User: What surface of the target does the binder cover? The target is a phosphoglycolate phosphatase from an unclassified Okeania, possibly just one domain, and the binder is a nanobody.

Target: MAKIRLLKISKTENIQPEEIVYIGDEARDISASKKAKVKVIAVTWGFNSREVLSDYQPDALVDKPEELMAVINNF

Starting nanobody: QVQLVESGGGLVQAGGSLRLSCAASGSSFDYLLMGWYRQAPGKQRELVAAILFLGSIYYADSVKGRFTLSRDNAKNTVYLQMNSLKPEDTAVYYCNVLTDRPYWGQGTQVTVSS

Folding the sequences together gives this model.
Amino acid sequence: MAKIRLLKISKTENIQPEEIVYIGDEARDISASKKAKVKVIAVTWGFNSREVLSDYQPDALVDKPEELMAVINNF
Amino acid sequence: QVQLVESGGGLVQAGGSLRLSCAASGSSFDYLLMGWYRQAPGKQRELVAAILFLGSIYYADSVKGRFTLSRDNAKNTVYLQMNSLKPEDTAVYYCNVLTDRPYWGQGTQVTVSS
Repeated sequence: MAKIRLLKISKTENIQPEEIVYIGDEARDISASKKAKVKVIAVTWGFNSREVLSDYQPDALVDKPEELMAVINNF
Repeated sequence: QVQLVESGGGLVQAGGSLRLSCAASGSSFDYLLMGWYRQAPGKQRELVAAILFLGSIYYADSVKGRFTLSRDNAKNTVYLQMNSLKPEDTAVYYCNVLTDRPYWGQGTQVTVSS
């Protein structure tokens, strides 16, 4: 099953795809996000290993939850 | 504004159990992450456990197998079940909720006596 998360980065009513960040822990989350042209953060503490996730070239690869906000803010 | 209501904590003998809870309300954003940090005297605050909106759960190595984080989505509440407590778990435990920005609870003392 795909894990889908839409993170609302902008407070405006019109949210563009560039304002959406998907966060997932499986390779298929990365593939689906790339197809949708949505940025993707892969977290390494869930389903797939760091090595597997890295091979799918996510926009960011995160090892700890406290890194998430810093990564999101740099997009 | 996000409001956090923490409960639980207290004094317990080594080997005992405690359950912490944190209920969040008032956000116009999704709750990206909910969880717990702790800080012992003279030490830096450390992440204990956190759950992402989509269900992935992180645990610090020092608590794996002893602590269980769970979430009640209908109440936007997370629970930290702390079993097999050790004196080293003595700390102030802080609820942490991340939306578009981080929010912190006031902290709850957990003291584990030997």

Model: The site spans the target's helical P65, E66, L68, M69 and I72, strand residues K3, I4, R5, I23 and V43, and loop residues including K8, I9, D25, W45 and G46. All structures and binding changes here are computed predictions, not laboratory measurements. Numbering runs sequentially along each chain.

User: What happens with the nanobody edits L to E at position 33 in CDR1 and Y to M at 58 in CDR2?

Model: Predicted affinity falls. Neither the start nor this mutant docks convincingly, so contacts cannot explain why. The start remains the working design.

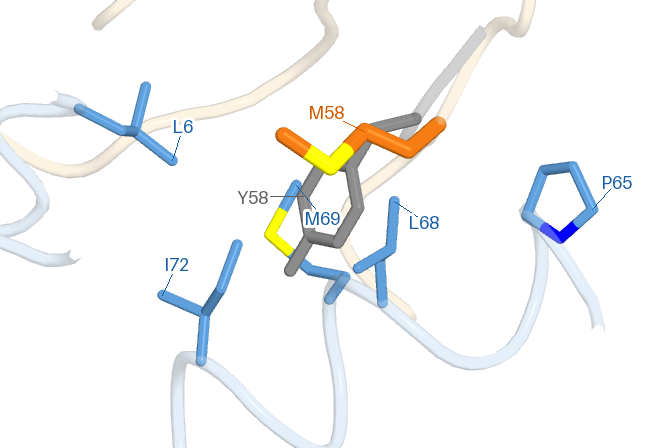
Y to M at 58 near target P65, L68 and M69, with the old binder laid onto the new pose (old side chain gray, new orange, target blue). Each close-up shows one of several predicted models, with close polar atoms joined by dashes; a bond that most other predictions lack is treated as absent in the text.

User: And L to V at position 32 with Y to H at 58?

Model: Predicted affinity decreases, again without a reliable pose to interpret. Both edits are dropped.

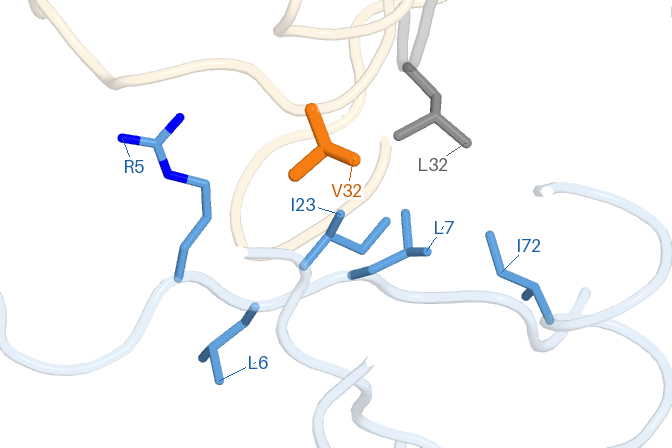
L to V at 32, with target R5, I23 and I72.

User: What about L to T at position 54 and S to L at 56, both in CDR2?

Model: The modelled interface improves greatly, and a credible pose appears. Binder T54 rests against target A2, while L56 lies on target D25, W45 and G46. Leucine offers nonpolar surface that serine lacks, plausibly suiting the tryptophan ring, though the two edits share the credit. This becomes the working design.

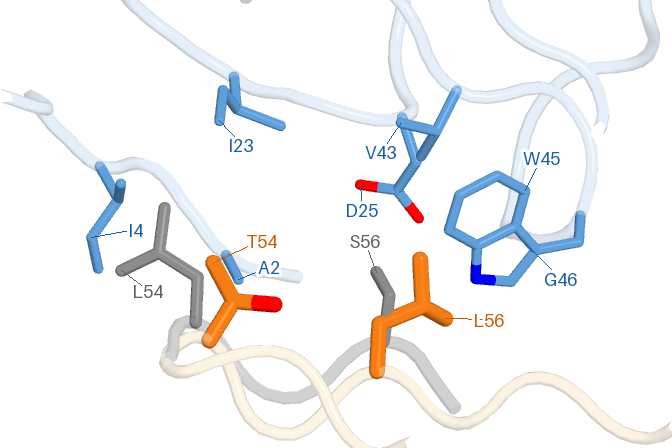
S to L at 56 and L to T at 54, with target A2, D25, W45 and G46.

User: F to I at position 53, with T to V at 54?

Model: Predicted affinity falls. Binder F53 sits on target I4 and I23, whereas isoleucine finds no steady partner, perhaps for lack of reach. Position 54 moves from target A2 to K3 as the pose shifts. Binder L56 also leaves target W45 and G46, and binder L98 leaves M69. Neither edit stays.

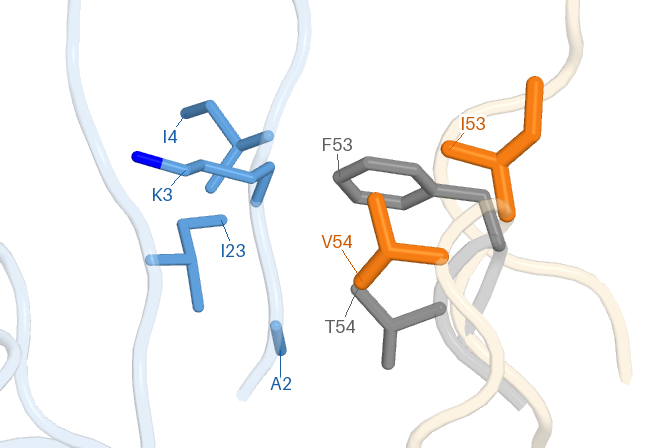
F to I at 53 and T to V at 54, with target A2, K3, I4 and I23.

User: L to K at position 56, Y to A at 58, and D to P at 100 in CDR3?

Model: The modelled interface deteriorates sharply, leaving no dependable pose. Binder D100 only grazes target M69, but L56 and Y58 both cover target W45, with Y58 also on P65. Adding charge and removing a ring there probably costs nonpolar packing. The working design stands.

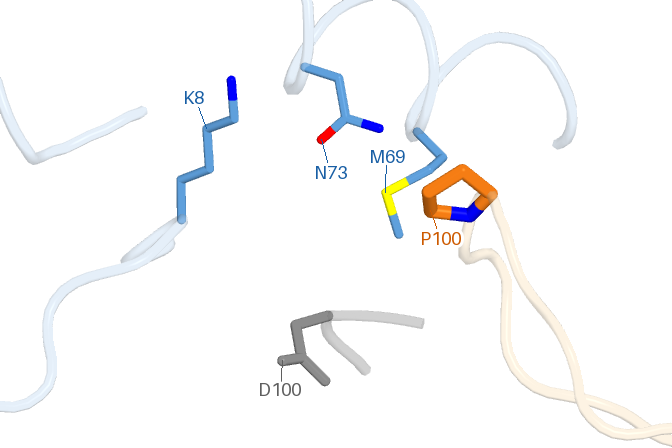
D to P at 100 near target K8, M69 and N73, with the mutant laid onto the earlier pose.

User: S to G at position 27, F to S at 29, and Y to W at 58?

Model: These edits are expected to enhance affinity, and all are carried forward. Positions 27 and 29 have no steady hold on the target before or after. Binder W58 meets target W45 and P65 as tyrosine does. Its larger ring may cover them better, but an indirect effect from CDR1 is also possible.

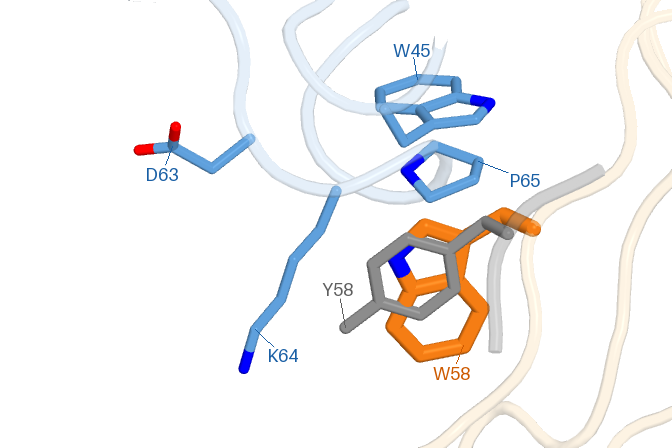
Y to W at 58, with target W45 and P65.

User: I to P at position 57 and W to R at 58?

Model: Predicted affinity falls steeply, so both are discarded. Either residue at 57 just brushes target W45. Binder R58 keeps target W45 and P65 and hydrogen-bonds to the target's D63 backbone, while binder Y37 gains a hydrogen bond to target E66. The contacts don't explain the loss; arginine may replace the ring poorly, or proline may strain the backbone.

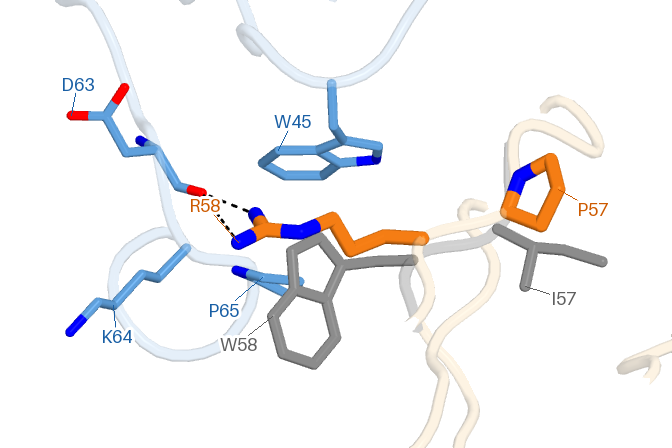
W to R at 58 and I to P at 57, with target W45, D63 and P65.

User: L to I at position 98 and D to R at 100?

Model: Predicted affinity rises, making this the working design. Binder I98 keeps leucine's contact with target M69. Where aspartate skims M69, R100 lies against target K8 and I9, suggesting that its long side chain helps through reach rather than charge pairing. Binder D30 also gains a backbone hydrogen bond to target R5. Neither edit is tested alone.

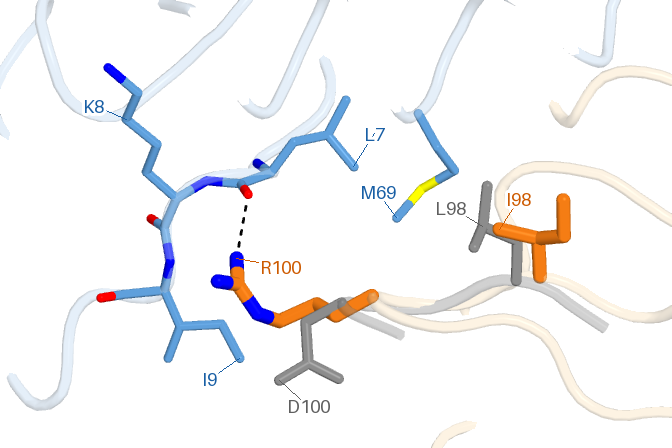
D to R at 100 and L to I at 98, with target K8, I9 and M69.

User: L to F at position 56 with I to R at 57?

Model: This pair is expected to reduce affinity greatly and is dropped. No trustworthy pose remains. Phenylalanine may be too bulky for leucine's place by target D25, W45 and G46, although the new charge at 57, beside W45, could also be responsible.

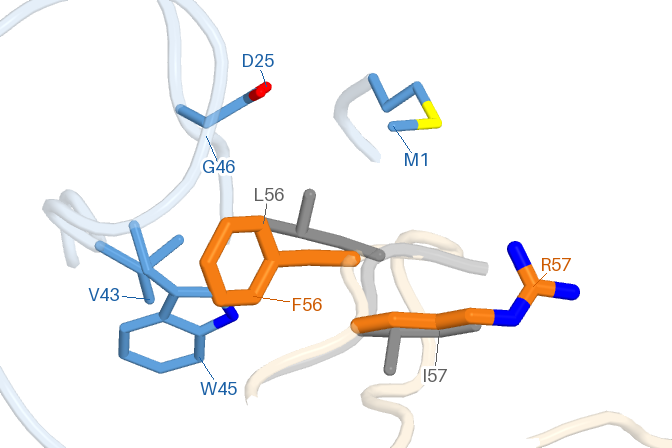
L to F at 56 and I to R at 57 near target D25, W45 and G46, with the mutant laid onto the earlier pose.

User: L to G at position 33, F to T at 53, and R to D at 100?

Model: Predicted affinity decreases sharply. The smaller residues give up L33's contacts with target P65 and L68 and F53's with K3, I4 and I23, while position 100 trades target K8 and I9 for M69. In the shifted pose, binder L52 gains target L68, but D30 loses its hydrogen bond and L56 slips off target W45 and G46. Lost nonpolar bulk is a likely cause. Nothing is kept.

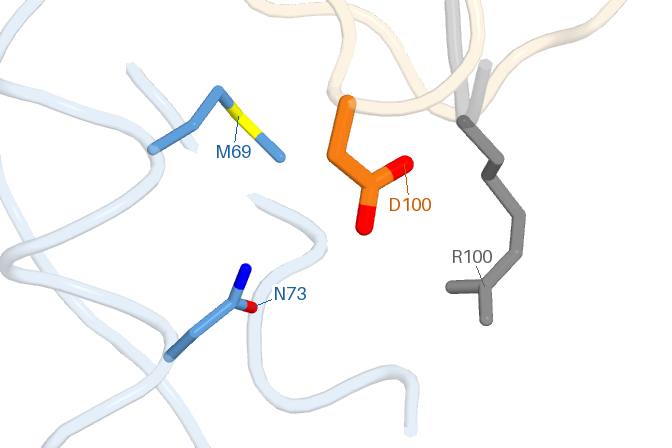
R to D at 100 near target M69 and N73, with the old binder laid onto the new pose.

User: L to N at position 52 and R to H at 100?

Model: The modelled interface deteriorates badly, so the working design stays. Binder L52 lightly touches target I23, V43 and L68; polar asparagine, probably ill suited to those neighbours, grazes only I23. The shorter H100 leaves target K8 and I9 and merely skims M69. Binder F53 also loses target K3.

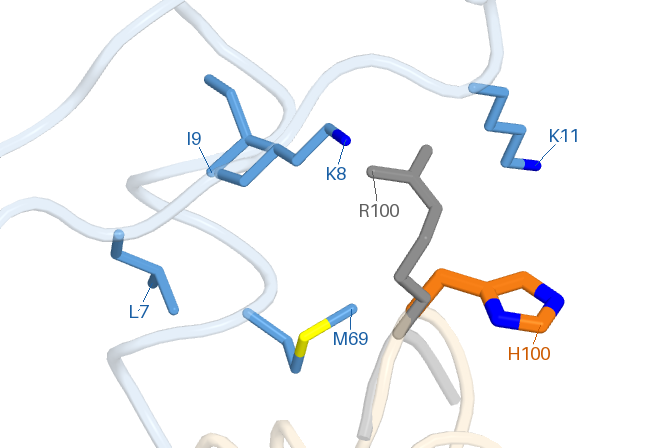
R to H at 100, with target K8, I9 and M69.

User: L to W at position 32, F to Q at 53, and T to F at 54?

Model: Predicted affinity is essentially unchanged, and the edits are not adopted. Binder L32 contacts target R5, M69 and I72; tryptophan gives up R5 but adds I4, L6, I23 and L68. Binder Q53 retains only target I4, which F54 and L52 now also reach, with F54 still on K3. Binder D30 loses its hydrogen bond, and L33 loses target L68. The new rings may offset these losses.

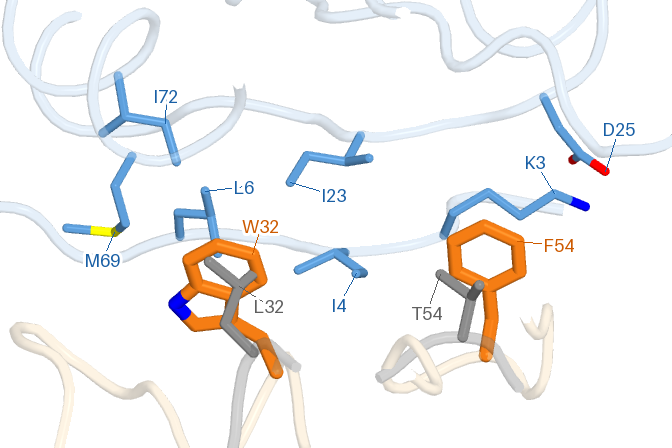
L to W at 32 and T to F at 54, with target K3, I4, L6, I23, M69 and I72.

User: L to F at position 32, L to N at 56, and R to L at 100?

Model: Predicted affinity falls a long way, with no reliable pose, and the mutant is set aside. Since the preceding mutant accommodates tryptophan at 32, bulk there seems a less likely cause than polar asparagine beside target W45 or losing arginine's reach to target K8 and I9.

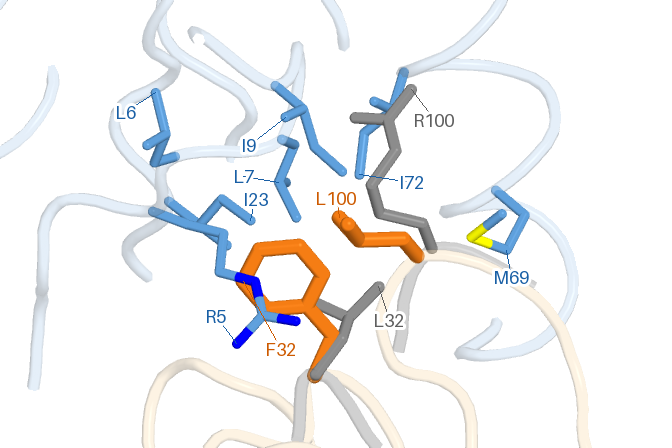
L to F at 32 and R to L at 100 near target R5, I9, M69 and I72, with the mutant laid onto the earlier pose.

User: Y to V at position 31, A to I at 50, and L to I at 52?

Model: A large decrease in predicted affinity rules these out. Position 31 loses its light touch on target R5, I50 meets target P65 as alanine does, and I52 brushes only target I23. Binder L32 gains target L7, but L33 loses P65 and T54 loses K3. Branched isoleucines may crowd this area and displace their neighbours.

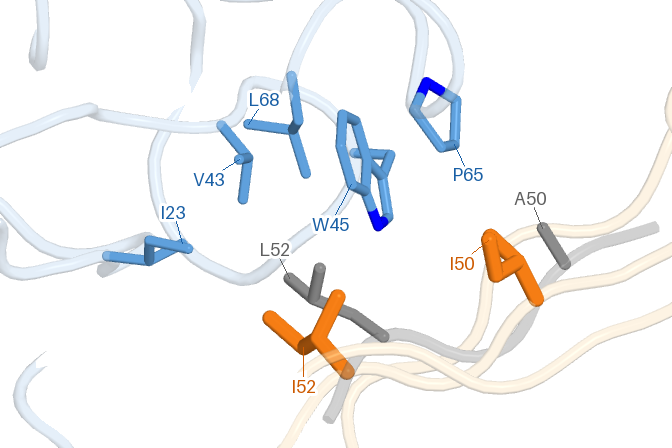
L to I at 52 and A to I at 50, with target I23, V43, P65 and L68.

User: L to Y at position 52 and L to G at 56?

Model: The modelled interface deteriorates severely and no convincing pose survives, so both are dropped. Tyrosine may not fit beside target I23, V43 and L68, and glycine has no side chain to cover target W45.

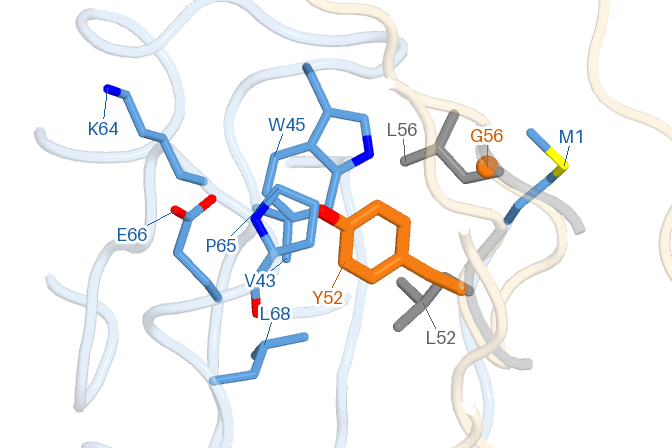
L to Y at 52 and L to G at 56 near target V43, W45 and L68, with the mutant laid onto the earlier pose.

User: Y to W at position 31, L to E at 33, and R to A at 100?

Model: These are expected to reduce affinity greatly and are not kept. Binder E33 forms a salt bridge with target R5 in place of leucine's packing on P65 and L68, while W31 and A100 lack steady contacts. Binder L52 gains target W45, I98 moves from target M69 to P65, and D30 loses its hydrogen bond. The new charge pair apparently cannot repay these losses.

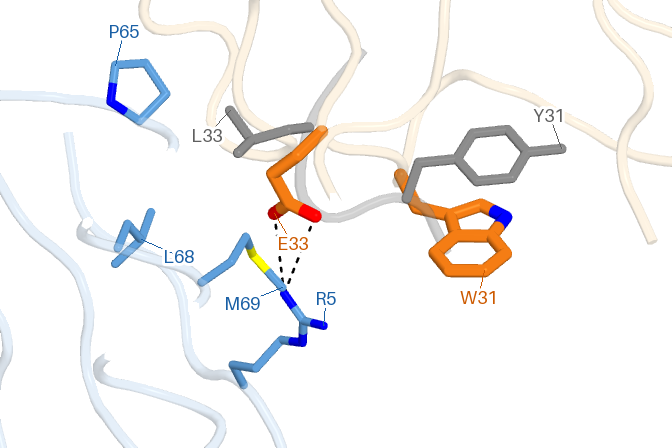
L to E at 33 and Y to W at 31, with target R5, P65 and L68.

User: Which design comes out best overall?

Model: The working design carrying G27, S29, T54, L56, W58, I98 and R100. Its modelled interface is confident, and its predicted affinity is far above the start's.

Final nanobody: QVQLVESGGGLVQAGGSLRLSCAASGGSSDYLLMGWYRQAPGKQRELVAAILFTGLIWYADSVKGRFTLSRDNAKNTVYLQMNSLKPEDTAVYYCNVITRRPYWGQGTQVTVSS

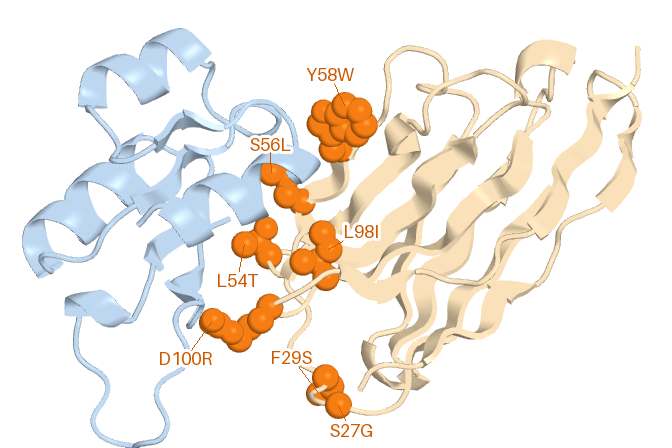
The final complex, target pale blue and binder pale orange, with side chains that differ from the start as orange spheres.

User: What does this target want from a binder?

Model: The predictions favor broad nonpolar coverage, although grouped edits leave individual contributions uncertain. Around target W45 and P65, they favor leucine at binder position 56 and an aromatic ring at 58. Binder L32, L33, I98, framework L47 and small A50 cover the target's helical face from P65 to I72. Binder F53 covers target K3, I4 and I23, with T54 on K3, though rings at 32 and 54 may compensate for losing it. Long R100 reaches target K8 and I9, and binder D30 holds target R5 through a backbone hydrogen bond and a salt bridge.

The predictions argue against mutants that replace leucine at 33, 52 or 56, shorten R100, or trade nonpolar packing for a new hydrogen bond or charge pair.